Mutating a nanobody against a YopX family protein

The target was a YopX family protein from Muribaculaceae: MRKYKFRGKSADTKEWLVGALVPNGKRPCIAPFGELFHLEEVSHETVGQFVELTDRNKREVYEGDILKWKEYDFEKIGVVIWSPSGVFIGHPREHGIQCIGVASTIKETEIIGNIHDNLDLLKGASNG

The starting nanobody, numbered sequentially rather than by an antibody scheme, was: EVQLVESGGGLVQAGGSLRLSCVASGITYGLKGMAWYRQPPGNERDWVATIVLSVTDYADSVKGRFTVSRDNAKNTLYLQMNSLEPEDTATYYCWDYINDIWGQGTLVTVSS

Predicted structure:
Amino acid sequence: MRKYKFRGKSADTKEWLVGALVPNGKRPCIAPFGELFHLEEVSHETVGQFVELTDRNKREVYEGDILKWKEYDFEKIGVVIWSPSGVFIGHPREHGIQCIGVASTIKETEIIGNIHDNLDLLKGASNG
Amino acid sequence: EVQLVESGGGLVQAGGSLRLSCVASGITYGLKGMAWYRQPPGNERDWVATIVLSVTDYADSVKGRFTVSRDNAKNTLYLQMNSLEPEDTATYYCWDYINDIWGQGTLVTVSS
């Protein structure tokens, strides 16, 4: 898999694009791999980095994805955050959780949506 | 290396407004997971608001009155506090929960 890969919503069509990120302040573009000279502007708030991991269904995990997993008998939901120091999984109401996403943990999770399309999943969930 | 410095606190009458700022240094990738807490005199720190990427959430006691936001170009987190009440009197702290770093706090006093 390509390490430096991003997704973003097209500013025009609202479709998700995957490729190389071309930064331009608040008007970034994505250049899809294998499509020479194709740049498309994406909404900067939707840009998310591929975190170099896949979920239990072998789907690629990006920053902004909402993951679901179980810890013992408790169902957990959280948002993927990429940083240079590691991959974190956070929840807006779980302010004391410093979840560090390790490869084995994320591989046992399920992507159930993302914060851009499925924000309501976080509002209806309570972590125990 | 990461440091957080809060400012904007002060004395305000009930019904008034304040905007708190938290300037972060040593972060090059943006403010991705930040929160505001407050500590009323003689009490423990209470959660106020969180911003995670583009998602915000608030304690019930401040919903509709407080707004958290950020400016990543300035590495600054904000808390806009409107319709202040005496119960909002506290030292306000920002927290970067990715790096587990707290600021020093800024005191807000709301007089009746």
């Amino acid at each position: 898999m390509r390490k430096y890969k991003f997704r973003g919503k097209s500013a025009d069509t609202k479709e998700w694009l995957v490729g190389a990120l071309v930064p331009n302040g608040k008007r970034p573009c994505i250049a899809p791999f294998g499509e020479l000279f194709h740049l498309e502007e994406v909404s900067h708030e939707t840009v998310g980095q591929f975190v170099e991991l896949t979920d239990r269904n072998k789907r690629e995990v990006y920053e902004g994805d909402i993951l679901k997993w179980k810890e013992y008998d408790f169902e957990k939901i959280g948002v993927v955050i990429w940083s240079p120091s590691g991959v974190f999984i956070g929840h807006p109401r779980e302010h004391g959780i410093q979840c560090i996403g390790v490869a084995s943990t994320i591989k046992e999770t399920e992507i159930i949506g993302n914060i851009h399309d499925n924000l309501d999943l976080l509002k209806g969930a309570s972590n125990g | 290396e990461v440091q957080l410095v809060e400012s904007g606190g002060g004395l305000v009458q009930a019904g008034g407004s304040l905007r708190l700022s938290c300037v972060a240094s040593g972060i090059t990738y943006g403010l991705k997971g930040m929160a505001w807490y407050r500590q009323p005199p003689g009490n423990e720190r209470d959660w106020v608001a969180t911003i995670v990427l583009s998602v915000t959430d608030y304690a019930d006691s401040v919903k509709g009155r407080f707004t958290v936001s950020r400016d990543n170009a300035k590495n600054t987190l904000y808390l806009q506090m409107n319709s202040l009440e005496p119960e909002d009197t506290a030292t306000y702290y920002c927290w970067d929960y990715i790096n587990d770093i707290w600021g020093q706090g800024t005191l807000v006093t709301v007089s009746s």

All structures and binding changes here are computed predictions about each variant's interface, not measurements.

1. The first design carried V52W in CDR2, where the valine lay against target I81 and P92. Following the mutation, the target was predicted to be bound about as well as by the starting nanobody, which remained the incumbent. The tryptophan kept both partners and reached G90, H91 and I97. There was evidently room for a large ring, but the extra contact brought no clear benefit.

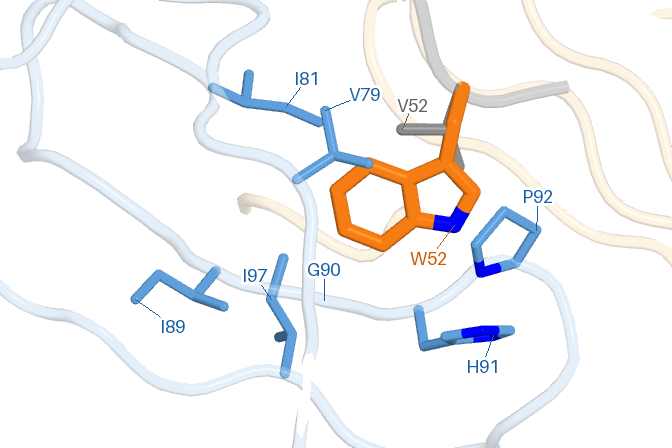
V52W near target I81, G90, H91, P92 and I97, with the old side chain gray, the new one orange and target residues blue. Throughout, dashed lines are the polar contacts of just the one model drawn; the text follows the consensus of the predictions, so the two can differ.

2. Y97H replaced a CDR3 tyrosine that rested on target I81. The change did not appreciably alter the nanobody's predicted affinity and was not kept. The histidine leaned on target I97 instead, so one hydrophobic contact may simply have stood in for another.

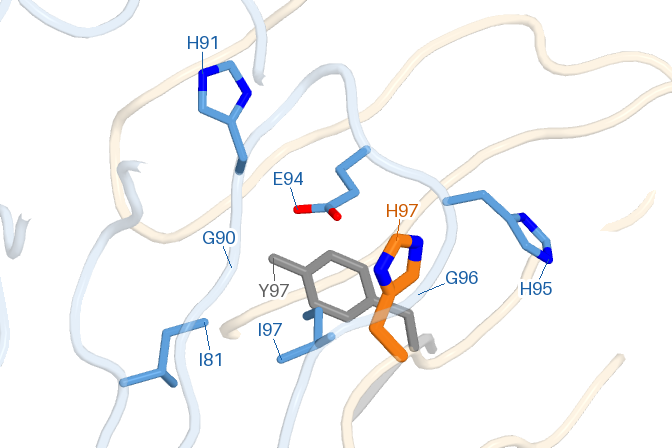
Y97H with target I81, E94, H95 and I97.

3. Y29D/D100K changed a CDR1 tyrosine lying against target S83 and P84, and a CDR3 aspartate touching target Q98. With both present, modelled binding appeared enhanced, and this became the incumbent. D29 retained only P84, and K100 had no lasting partner. The nanobody repositioned, bringing its D57 against target P92 while its W47 left R93 and its I98 left I81. These contacts do not readily explain the gain, and neither mutation can be credited alone.

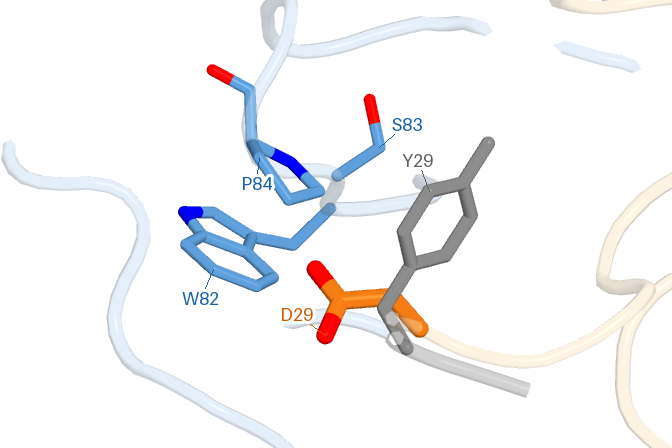
Y29D beside target W82, S83 and P84.

4. V52T/Y97N altered the valine against target I81 and P92, and the tyrosine, which now only grazed target G96. The target was predicted to be bound less well than by the incumbent, so the pair was dropped. T52 held I81 but lost P92, as did nanobody D57, and N97 merely brushed E94, G96 and I97. Weaker hydrophobic cover over the proline is a plausible cause, although the asparagine may have contributed.

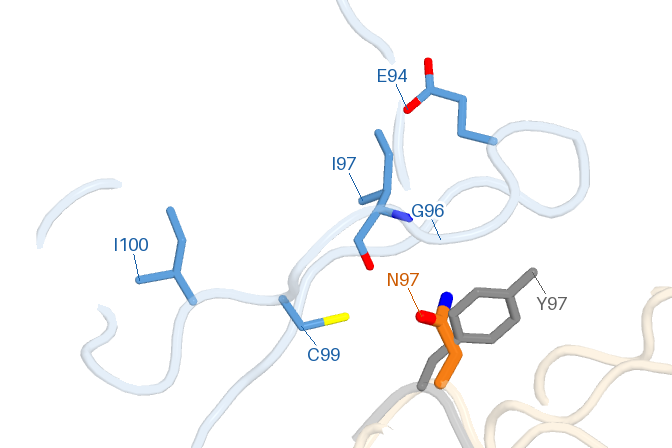
Y97N near target E94, G96 and I97.

5. G33F put a side chain on a CDR1 glycine that had no consistent contact with the target. The mutation increased predicted affinity and was carried forward. The phenylalanine settled against target I81 and G90. Nanobody W47 also regained target R93, and nanobody Y58 made a backbone hydrogen bond to that residue. The ring probably filled empty space over a nonpolar patch, helped by target G90 having no side chain to obstruct it.

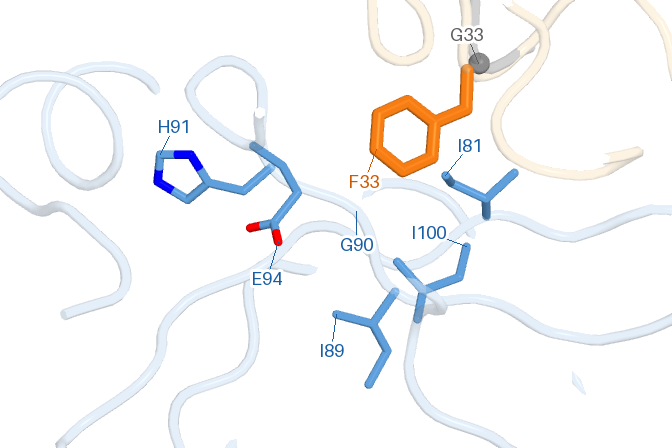
G33F with target I81, G90 and H91.

6. K32M/K100Y replaced two lysines. K32, in CDR1, formed a salt bridge with target E63, lay along I81 and hydrogen-bonded to the W82 backbone, whereas K100 had no regular partner. In the presence of these mutations, predicted binding was greatly diminished, and the incumbent stood. M32 preserved only the I81 contact and Y100 skimmed target I97, while nanobody D29 picked up P84 and a hydrogen bond to S85. Methionine mimics lysine's aliphatic stem but lacks its charged amine, which seems the likeliest explanation, though the two mutations were not separated.

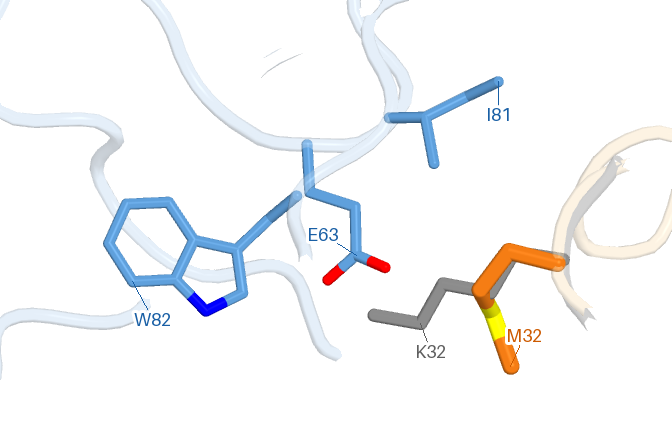
K32M beside target E63, I81 and W82.

7. N99S changed a CDR3 asparagine that made no sustained contact with the target. Predicted binding matched the incumbent's, and the mutation was not retained. The serine found no partner either, as one might expect when swapping small polar residues outside the interface.

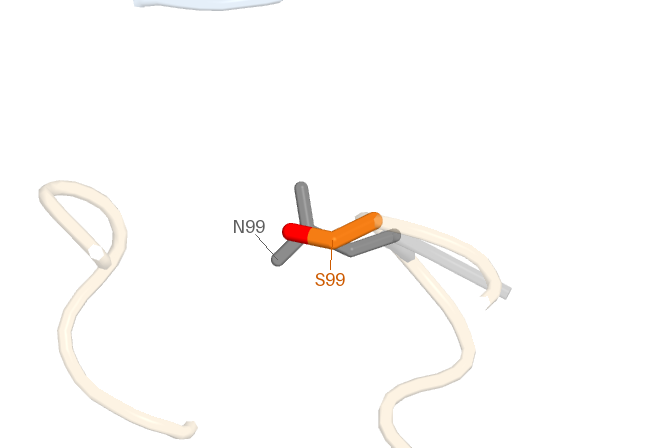
N99S, with no target residue close enough to be drawn.

8. S54I/Y97Q changed a CDR2 serine at the edge of target I115, and the tyrosine, which in this incumbent hydrogen-bonded to the target E94 backbone. The pair left predicted affinity essentially unaltered and was set aside. I54 made firmer contact with I115, and Q97 bonded to the H95 backbone instead. Glutamine could apparently substitute as a partner for this loop's main chain, while the added hydrophobic contact gave no evident return.

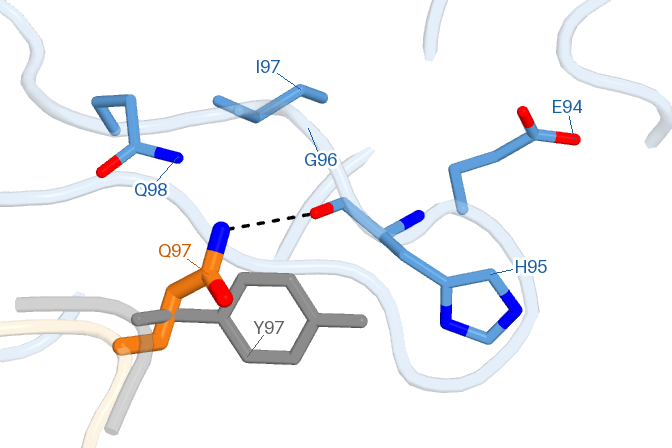
Y97Q near target E94, H95, G96 and I97.

9. D29Y/I98F restored the tyrosine at 29, where the aspartate touched target S83, and enlarged a CDR3 isoleucine resting on target F88. With these mutations, computed binding appeared diminished, and they were discarded. Y29 covered S83 and P84, and F98 reached I81 as well as F88. Both residues had gained contact, so the contacts alone do not account for the loss. The result did agree with design 3 in favoring the variant with aspartate at 29.

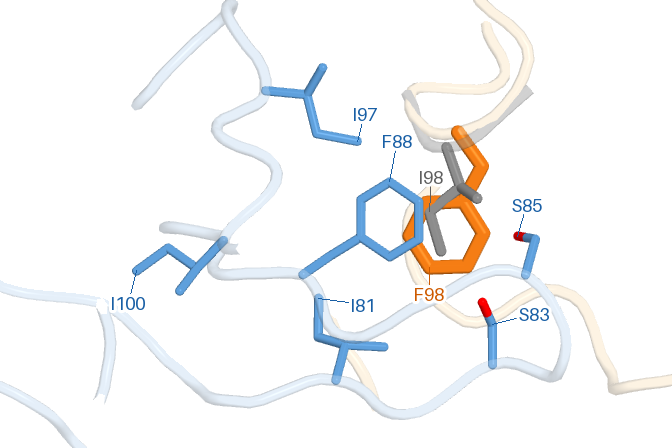
I98F among target I81, S83, F88 and I97.

10. S54G/K100R removed the serine side chain skirting target I115 and exchanged the unengaged lysine for arginine. Afterwards, the target was predicted to be bound better, giving a new incumbent. R100 lay against target I97 and hydrogen-bonded to its backbone, while G54 came just within reach of E45. The nanobody shifted, so that its F33 met target P92 and its Y37 both contacted H95 and bonded to its backbone. Meanwhile, nanobody W47 left H95, and V52 left I81 and P92. Glycine's flexibility may have allowed this new seating, though the arginine could also have contributed.

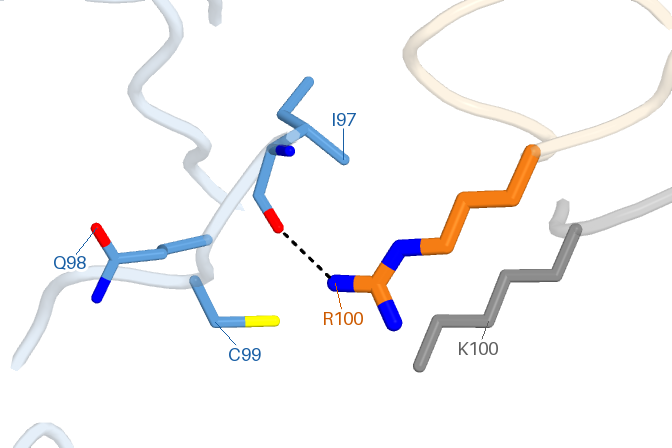
K100R beside target I97, Q98 and C99.

11. D29L/T50I replaced the aspartate against target S83 and a CDR2 threonine that both contacted target P92 and hydrogen-bonded to its backbone. Together they sharply decreased predicted affinity and were not adopted. L29 touched S83 and P84, and I50 stayed against P92 without the hydrogen bond. Nanobody Y37 and W47 also lost their bonds to the H95 and P92 backbones, and nanobody L53 lost I115. Removing the threonine hydroxyl probably unsettled the polar network along this target loop, but losing D29 may have mattered too.

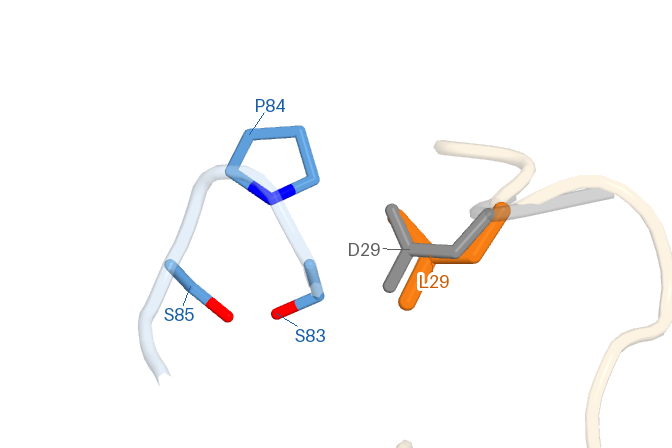
D29L beside target S83, P84 and S85.

12. L53F/R100N changed a CDR2 leucine nestled among target E63, I81 and I115, and the arginine holding target I97. In their presence, modelled binding appeared weaker, so the incumbent remained. F53 added G64 and V79 to the leucine's partners, while N100 was disengaged. Nanobody V52 gained target P92 and Y97 gained I97, but Y37 lost its nonpolar contact with H95, W95 its bond to the H95 backbone, and I98 its contact with F88. Either the bulkier ring or the missing arginine could have loosened the hold around CDR3.

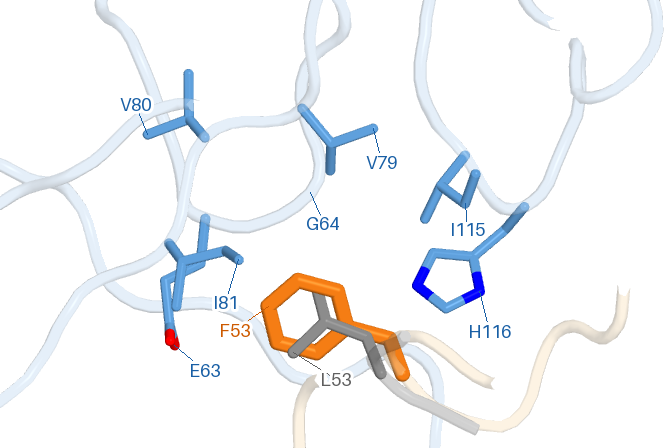
L53F among target E63, G64, V79, I81 and I115.

13. Y97W enlarged the tyrosine, which by now lay against target E94 and H95 and hydrogen-bonded to the P92 and E94 backbones. Following this mutation, predicted binding fell below the incumbent's, and the tyrosine was kept. Tryptophan spread over P92, E94, H95 and I97 but retained only the bond to E94. In this arrangement, a well-placed hydroxyl seemed more valuable than a broader ring.

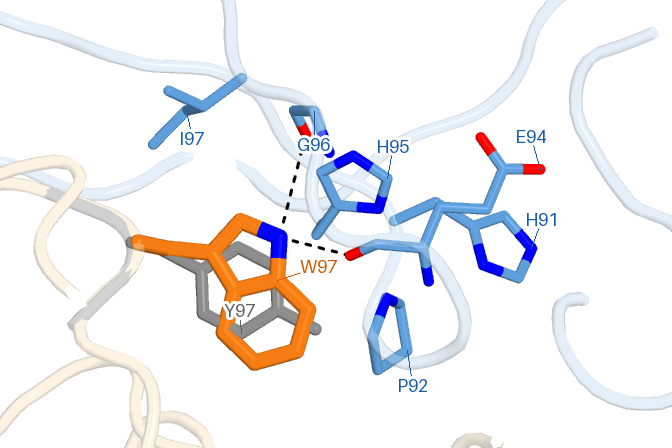
Y97W with target P92, E94, H95 and I97.

14. G54A/I98V added a methyl group to the glycine near target E45 and shortened the isoleucine touching target I81, S83 and F88. The pair lowered predicted affinity and was dropped. V98 reached only F88, and A54 grazed I115. Much of the shift in design 10 reversed: nanobody F33 left P92 and Y37 left H95, while W47 and V52 recovered their earlier partners. That was consistent with glycine permitting the newer seating, although the smaller valine could also explain the loss.

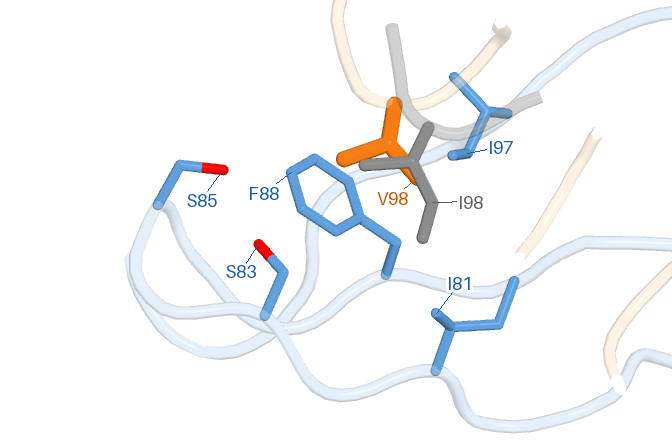
I98V near target I81, S83 and F88.

15. R100V replaced the arginine that lay against target I97 and bonded to its backbone. With valine present, predicted binding appeared unaffected, and the incumbent was retained. V100 only brushed I97, so neither the charge nor the hydrogen bond seemed essential. In hindsight, this pointed toward G54 for the gain in design 10 and toward F53 for the loss in design 12, without proving either.

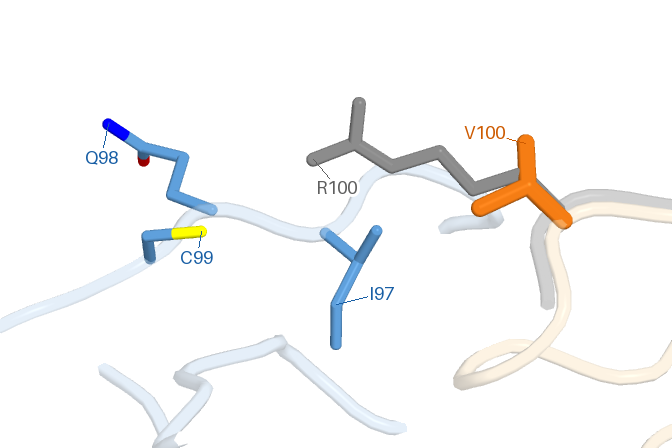
R100V beside target I97, Q98 and C99.

16. F33A removed the ring lying across target I81, G90, P92 and I97. The target was then predicted to be bound far less well than by the incumbent, and the phenylalanine stayed. Alanine made only glancing contact with I81 and I97. Nanobody Y37 and W47 lost their bonds to the target backbone, and V52 lost I115. New contacts from nanobody V52, D57 and Y97 to target I81, R93 and I97, respectively, did not compensate. Together with design 5, this suggested that the ring both filled a hydrophobic site and steadied the surrounding interface.

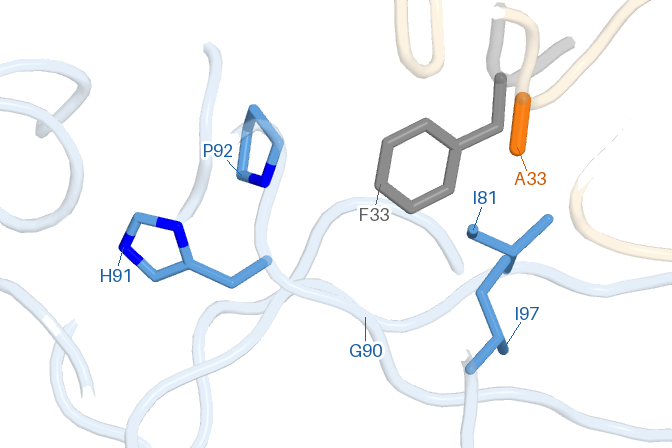
F33A among target I81, G90, P92 and I97.

17. L53A/G54A changed the leucine among target E63, I81 and I115, and the adjacent glycine near target E45. These mutations greatly decreased predicted affinity and were rejected. Both alanines did little more than skim I115. The nanobody moved, with its W47 and V52 returning to earlier partners, F33 leaving P92, Y37 losing nonpolar contact with H95, and W47 losing its bond to P92. The drop exceeded that of design 14, which shared G54A, so losing the leucine's hydrophobic bulk probably carried a cost of its own.

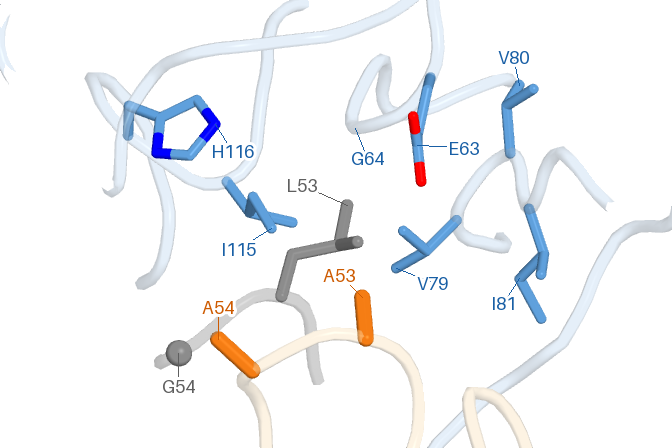
L53A/G54A near target E63, I81 and I115.

18. K32F/D57S replaced the lysine engaging target E63, I81 and the W82 backbone, and a CDR2 aspartate salt-bridged to target R93. In their presence, computed binding appeared severely diminished, and the incumbent stood. The complex could not be modelled reliably, so no new contacts could be assigned. Losing both salt bridges is a reasonable explanation, in keeping with design 6, but their separate contributions remained unknown.

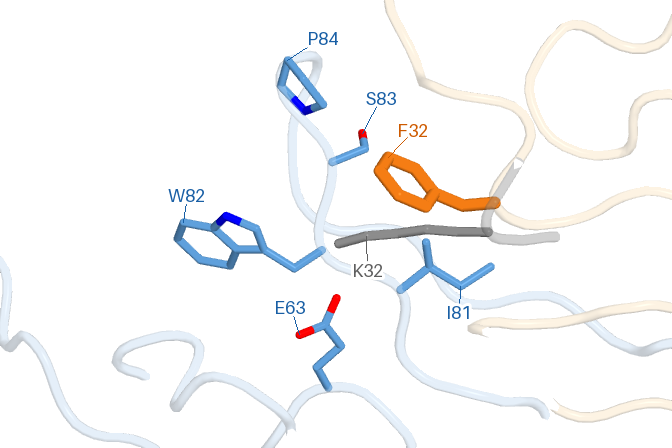
K32F near target E63, I81 and W82.

The best overall was design 10, which carried Y29D/G33F/S54G/D100R relative to the start. It had a confidently modelled interface and was predicted to bind far better than the starting nanobody.

Its sequence was: EVQLVESGGGLVQAGGSLRLSCVASGITDGLKFMAWYRQPPGNERDWVATIVLGVTDYADSVKGRFTVSRDNAKNTLYLQMNSLEPEDTATYYCWDYINRIWGQGTLVTVSS

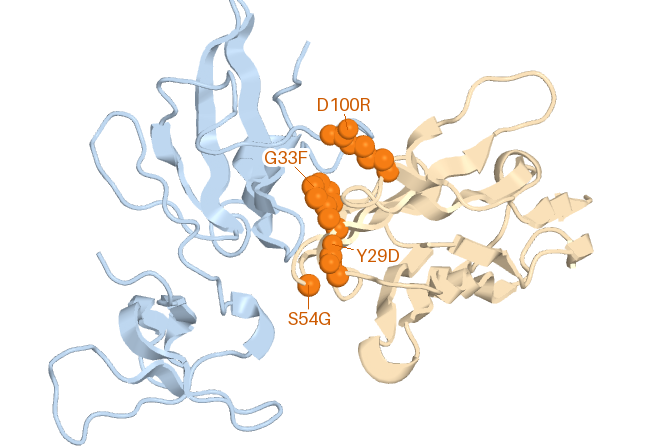
The final complex, with the target pale blue, the nanobody pale orange and the side chains that differ from the start as orange spheres.

For this target, the predictions favored a binder that covered the nonpolar surface around I81 and hydrogen-bonded to the backbone of the loop from P92 to I97. The clearest preference was for a large hydrophobic side chain at nanobody position 33, where phenylalanine outperformed both glycine and alanine. Medium-sized aliphatic residues suited the neighboring sites, with nanobody L53 against target I81 and I115, and nanobody I98 against target I81 and F88.

The favored polar groups were nanobody K32, reaching target E63 and the W82 backbone, and the hydroxyls of nanobody T50 and Y97, supported by framework Y37, W47 and W95 along the same target loop. Nanobody D57, opposite target R93, and D29 and G54 also appeared worth keeping. Apart from Y97, the evidence for these residues came from paired mutations or modelled contacts alone. Nanobody position 99 tolerated serine, and position 100 tolerated valine.

The predictions argued against shrinking F33, trading the charges or hydroxyls at these sites for hydrophobic groups, and adding bulk merely to touch more of the target. Larger residues at nanobody positions 52, 53, 97 and 98 all made additional contacts, yet none of those designs was predicted to bind better.